# Redesigning an antibody Fv against Prp

The target is the ribosomal-processing cysteine protease Prp from Lactobacillus equicursoris.

Target sequence: MIKVRMKKSKNKVVLQASGHAMQAPKGQDIVCAAFSILWQHTLYNCNDAEERQDGQVDRITIPLRTENNLALCRAFHRSVEVLAGQYPDNLEFDYEQE

Starting Fv, numbered sequentially along each chain: VH: QVQLQESGPGLVKPSETLSLTCTVSGGSISSSNNYFGWIRQPPGKGLEWIGSILSFDTTLYNPSLKSRVTISVDTSKNQFSLKMNSMTAADTAVYYCARILKKKTSSGGSTALLAFDYWGQGTLVTVSS VL: QSALTQPPSVSGAPGQRVAISCTGSSAGVLGGSPIHWYQQLPRTAPKLLIYGKDKRPSGVPDRFSGSQSGTSASLVITGLQPEDEADYFCQSIDLALEALVFGTGTKVTVL

All structures and binding outcomes here are computed predictions, not measurements.

## Variant 1

Problem: VH S55 rests against target Y95, while VL L30 makes no lasting target contact. Does VH S55->P + VL L30->G compromise binding?

Solution: It doesn't; it strengthens predicted binding, and both replacements are kept. VH P55 retains target Y95 and adds a backbone hydrogen bond to H77, while VH F56 shifts from target Q97 to M6, K8 and V13. Proline may brace CDR-H2 in a useful shape, though neither replacement is tested alone.

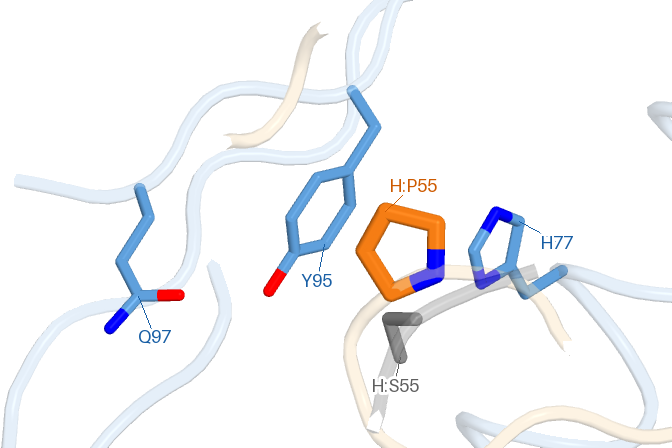
VH S55->P beside target H77, Y95 and Q97, with the old side chain gray, the new one orange and the target blue. Each close-up shows one of several predicted models, with close polar atoms joined by dashes; the text follows the consensus of the predictions, so the two can differ.

## Variant 2

Problem: VH G109 grazes target R5 and D94, and VH L114 grazes target E81, V82 and G85. If built, would VH G109->F + VH L114->F beat the best design so far?

Solution: Most likely, yes, by prediction, and both replacements carry forward. VH F109 covers target strand residues K3, V4, R5, E92, F93 and D94, and VH F114 meets target E81. The rings probably fill loose space around CDR-H3, and either could be responsible.

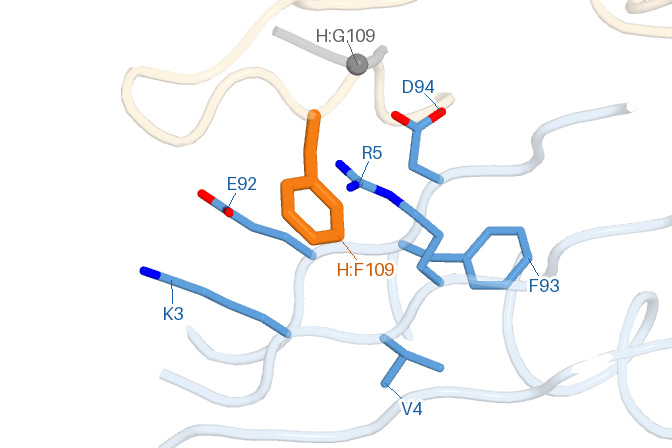
VH G109->F with target K3, V4, R5, E92, F93 and D94.

## Variant 3

Problem: VH F56 nestles among target M6, K8, L64, L70, C73, R74 and Y95, and VH L60 touches target R78. Which direction does binding move with VH F56->E + VH L60->V?

Solution: Steeply downward, in the prediction. VH E56 forms a salt bridge with target K8 and touches Q97 but leaves the hydrophobic cluster; VH V60 contacts target R78 and V82. The charge pair probably cannot repay the lost aromatic packing.

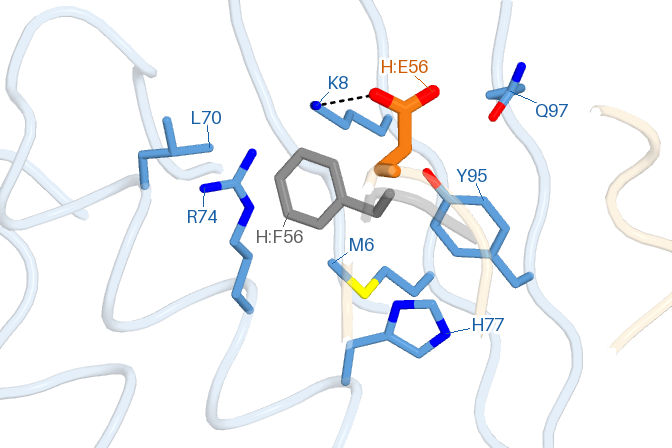
VH F56->E with target M6, K8, L70, R74 and Y95.

## Variant 4

Problem: VH P55 contacts target H77 and Y95, while VL E98 hydrogen-bonds to target S79 and touches R78 and V82. Would VH P55->S + VL E98->R be considered affinity-maturing?

Solution: No, it severely erodes predicted affinity. VH S55 keeps the backbone bond to target H77 but loses its packing there, and VL R98 finds no stable partner. A looser CDR-H2 and repulsion from target R78 are both plausible causes.

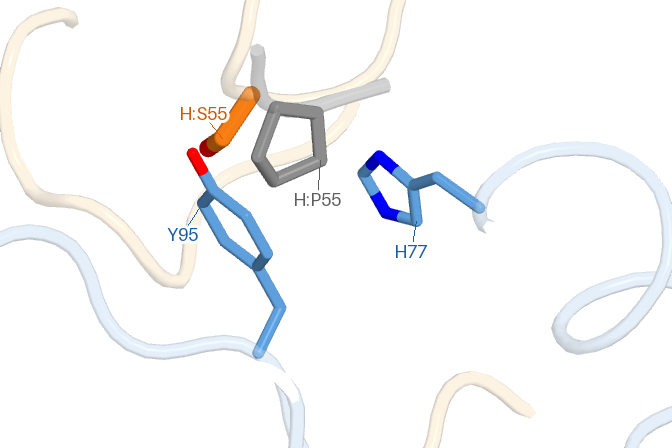
VH P55->S with target H77 and Y95.

## Variant 5

Problem: VH P55 sits against target H77 and Y95, and VH F109 spans target K3 to R5 and E92 to D94. Where does VH P55->S + VH F109->H stand relative to the best design so far?

Solution: Far behind in computed binding. VH S55 loses target H77, and VH H109 reaches only target K3, E92 and D94. A second setback involving serine suggests that the proline matters, although histidine may contribute.

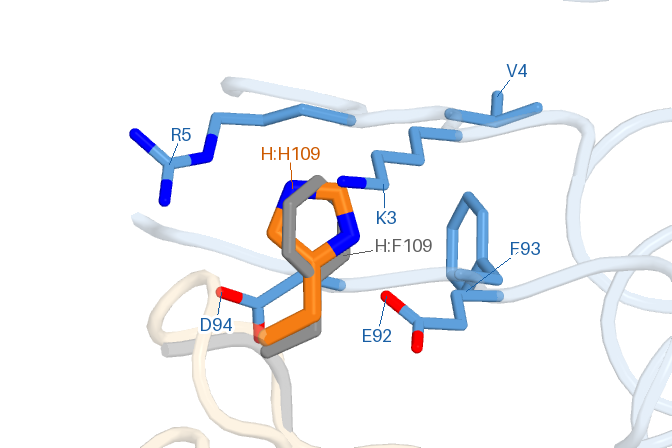
VH F109->H with target K3 to R5 and E92 to D94.

## Variant 6

Problem: VH K103 and D117, in CDR-H3, lack stable target contacts, while VL P34, in CDR-L1, touches target Q86 and P88. Does VH K103->A + VH D117->E + VL P34->V compromise binding?

Solution: It doesn't; modelled binding strengthens, and all three are kept. VL V34 retains target P88 and forms a backbone-to-backbone hydrogen bond with Q86, plausibly through the amide hydrogen that proline lacks. VH T111 and L113 gain contacts with target A84 and P88, respectively, so the VH replacements may help indirectly.

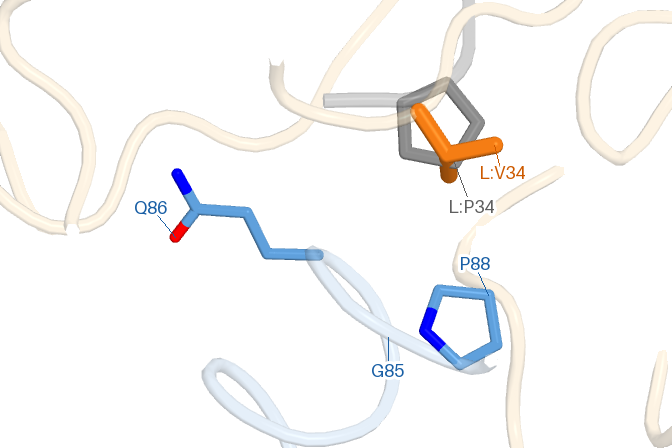
VL P34->V with target G85, Q86 and P88.

## Variant 7

Problem: VH L60 leans on target R78 and V82, and VL I93 on target V82 and Q86. If built, would VH L60->Q + VL I93->R beat the best design so far?

Solution: Probably not; it is predicted to fall far short. VH Q60 only skims the target helix, while VL R93 keeps the same partners. Polar or charged groups likely suit the surface around target V82 less than hydrocarbon does.

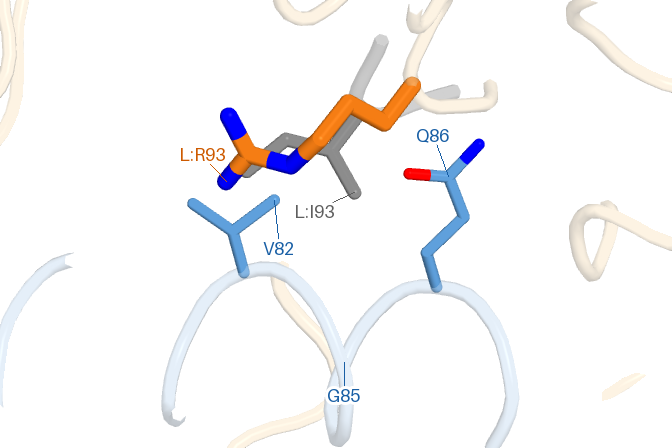
VL I93->R with target V82, G85 and Q86.

## Variant 8

Problem: VH S32 brushes target Y95, VH D57 brushes target R74, and VH G108 brushes target R5 and D94. Which direction does binding move with VH S32->Y + VH D57->Q + VH G108->A?

Solution: Sharply downward, as computed. The variant cannot be placed reliably on the target, so there are no contacts to explain the drop.

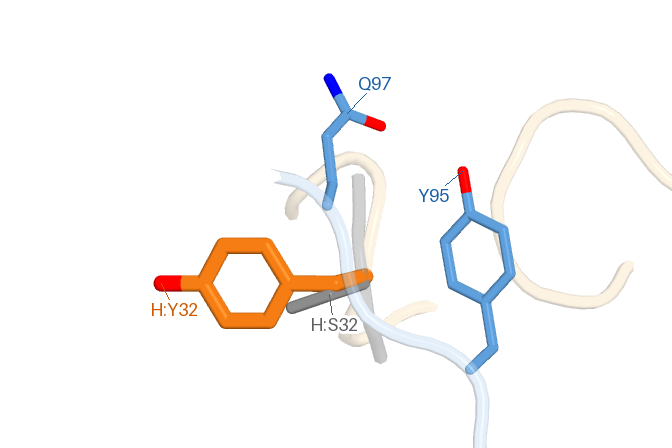
VH S32->Y, overlaid on the earlier design's pose, with target Y95 and Q97.

## Variant 9

Problem: VH L54 touches target E81, and VH F109 lies across two target strands. Would VH L54->I + VH F109->W count as affinity-maturing?

Solution: No, it erodes expected affinity. VH I54 adds contact with target H77 as VH T58 stops packing there, and VH W109 loses target E92 and F93. The backbone bond from VH S110 to target D94 also disappears. Either new shape may displace its neighbors.

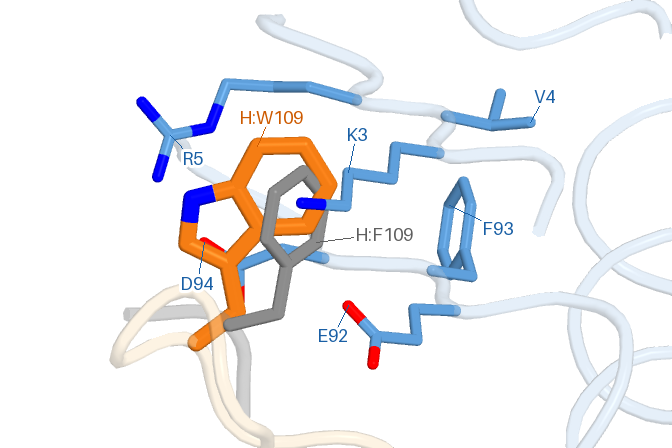
VH F109->W with target K3 to R5 and E92 to D94.

## Variant 10

Problem: VH L54 meets target E81, VH T59 has a backbone hydrogen bond with target R78, and VH F109 covers the target strands. Where does VH L54->P + VH T59->V + VH F109->L stand against the best design so far?

Solution: Far behind in predicted binding. VH P54 hardly reaches target E81, VH V59 disengages, and VH L109 keeps only target K3, E92 and D94. VH P55 and F56 lose their backbone bonds to the target, suggesting a distorted CDR-H2.

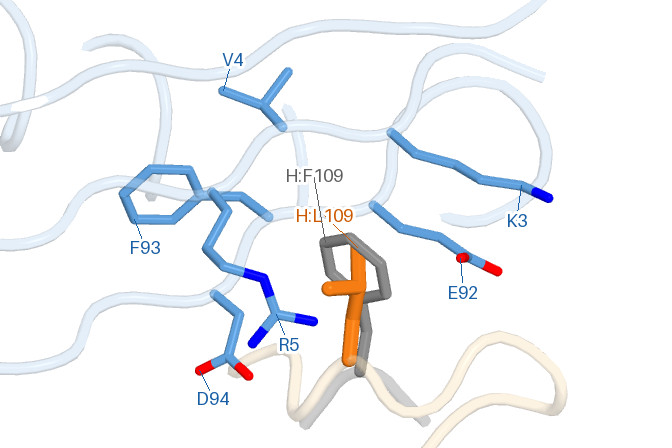
VH F109->L with target K3 to R5 and E92 to D94.

## Variant 11

Problem: VH P55 engages target H77 and Y95, and VH F109 rests on the target strands. Does VH P55->W + VH F109->N compromise binding?

Solution: Yes, modelled binding is badly compromised. VH W55 keeps target Y95 but trades H77 for Q97, and VH N109 touches only target D94. Weakening both loops' contacts together may explain the loss.

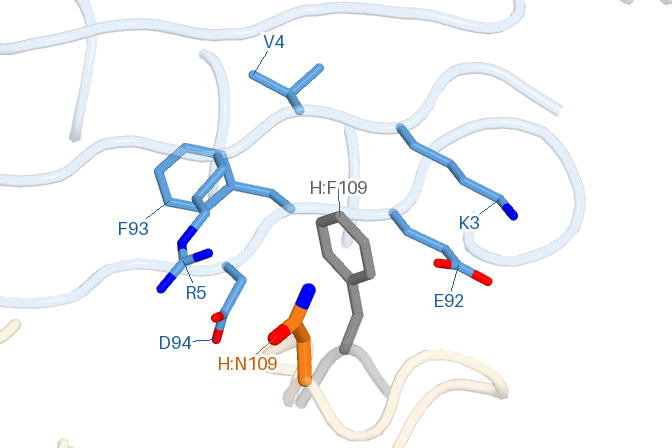
VH F109->N with target K3 to R5 and E92 to D94.

## Variant 12

Problem: In CDR-L3, VL D94 grazes target Q86, while VL L95 touches target V82 and L83 and has a backbone bond with Q86. If built, would VL D94->Y + VL L95->F beat the best design so far?

Solution: Probably not; they are predicted to be about even, and the pair is not kept. VL Y94 remains peripheral, while VL F95 gains target A34, L38 and S79 but leaves V82. Contacts lost by VH S110 and T111 may offset that wider reach.

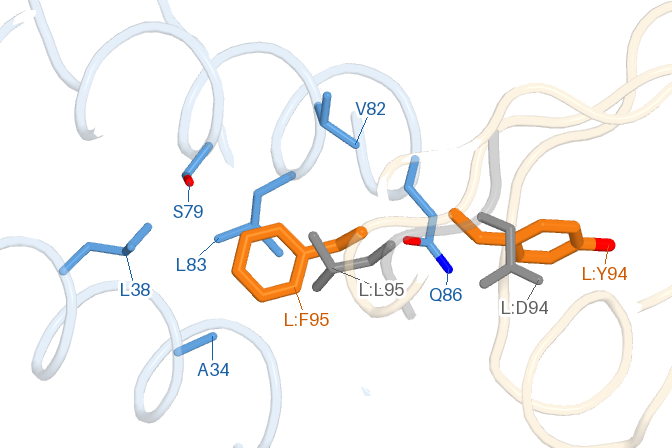
VL D94->Y + VL L95->F with target A34, L38, S79, V82, L83 and Q86.

## Variant 13

Problem: VH D57 just reaches target R74, and VH F109 spans both target strands. Which direction does binding move with VH D57->G + VH F109->G?

Solution: Nowhere; predicted binding stays roughly flat, and neither is kept. VH G109 merely brushes target D94, but VH S106 gains hydrogen bonds to target E92. The ring thus appears dispensable here, perhaps because CDR-H3 rearranges or VH G57 compensates.

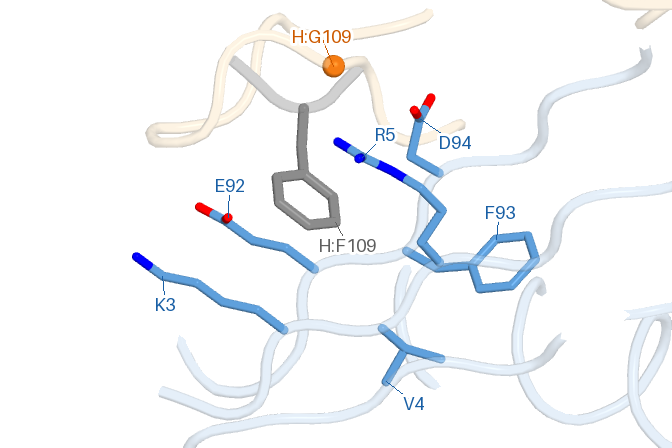
VH F109->G with target K3 to R5 and E92 to D94.

## Variant 14

Problem: VH P55 contacts target H77 and Y95, VH F109 covers the target strands, and VL V29 has no regular target partner. Would VH P55->L + VH F109->Y + VL V29->Y mature affinity?

Solution: No, it greatly erodes computed affinity. VH L55 loses the backbone bond to target H77, and VH Y109 largely leaves the strands. VL Y29 gains target I30 and Y87, apparently too little to compensate.

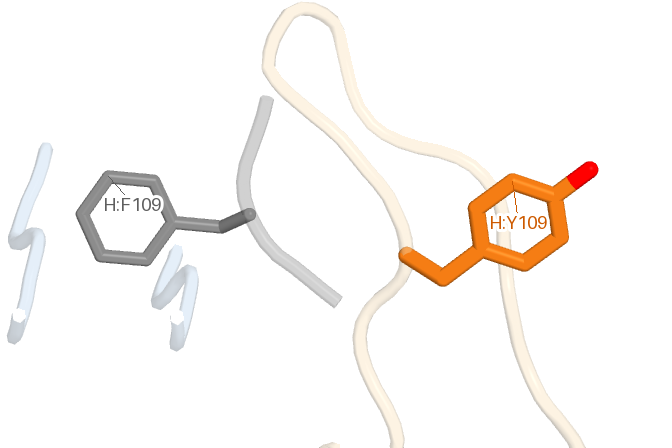
VH F109->Y, with the old binder overlaid on the new pose and no target residue near enough to draw.

## Variant 15

Problem: VH P55 meets target H77 and Y95, VH T105 hydrogen-bonds to target E92, and VL D94 skims target Q86. Where does VH P55->Y + VH T105->L + VL D94->Y stand against the best design so far?

Solution: Behind it in predicted binding. VH Y55 exchanges target H77 for Q97, VH L105 touches target E92 without the hydrogen bond, and VL Y94 stays marginal. VH F56 loses target M6 and L70, again suggesting an unsettled CDR-H2.

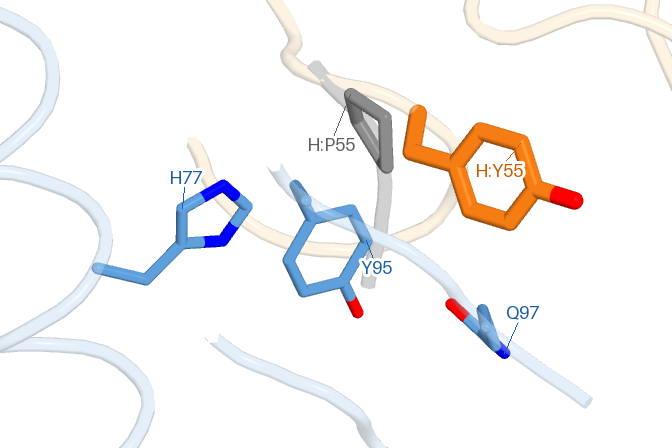
VH P55->Y with target H77, Y95 and Q97.

## What does Prp want from a binder?

Variant 6 is the overall best, far ahead of the start in predicted binding. It carries VH S55->P + VH K103->A + VH G109->F + VH L114->F + VH D117->E + VL L30->G + VL P34->V.

Final design: VH: QVQLQESGPGLVKPSETLSLTCTVSGGSISSSNNYFGWIRQPPGKGLEWIGSILPFDTTLYNPSLKSRVTISVDTSKNQFSLKMNSMTAADTAVYYCARILKAKTSSGFSTALFAFEYWGQGTLVTVSS VL: QSALTQPPSVSGAPGQRVAISCTGSSAGVGGGSVIHWYQQLPRTAPKLLIYGKDKRPSGVPDRFSGSQSGTSASLVITGLQPEDEADYFCQSIDLALEALVFGTGTKVTVL

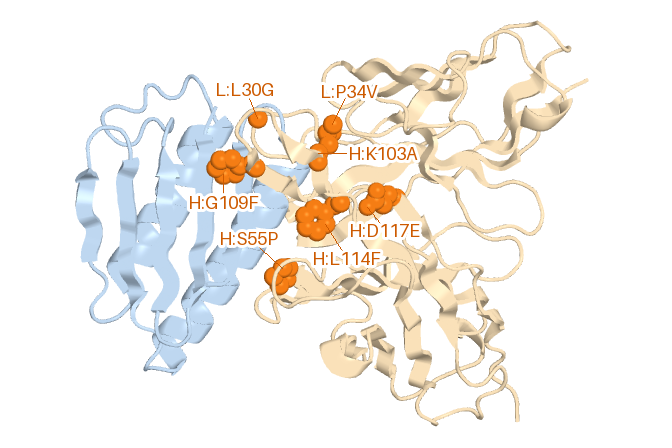
The final complex, with the target pale blue, the binder pale orange and the replaced side chains as orange spheres.

The predictions favor a CDR-H2 with proline at VH 55, beside target H77, and phenylalanine at VH 56, among target M6, L70, C73 and Y95. Along the target helix, they favor nonpolar side chains at VH 54 and 114 near target E81, and at VH 60, VL 93 and VL 95 near target V82. At VL 34, they favor valine, whose backbone bonds to target Q86. At VH 109, phenylalanine covers the target strands most fully, though glycine ties with it when paired with VH G57.

The predictions discourage replacing VH P55, putting charge at VH 56 or proline at VH 54, and making the nonpolar contacts around target V82 polar. Because every variant combines replacements, each single-position preference remains an inference.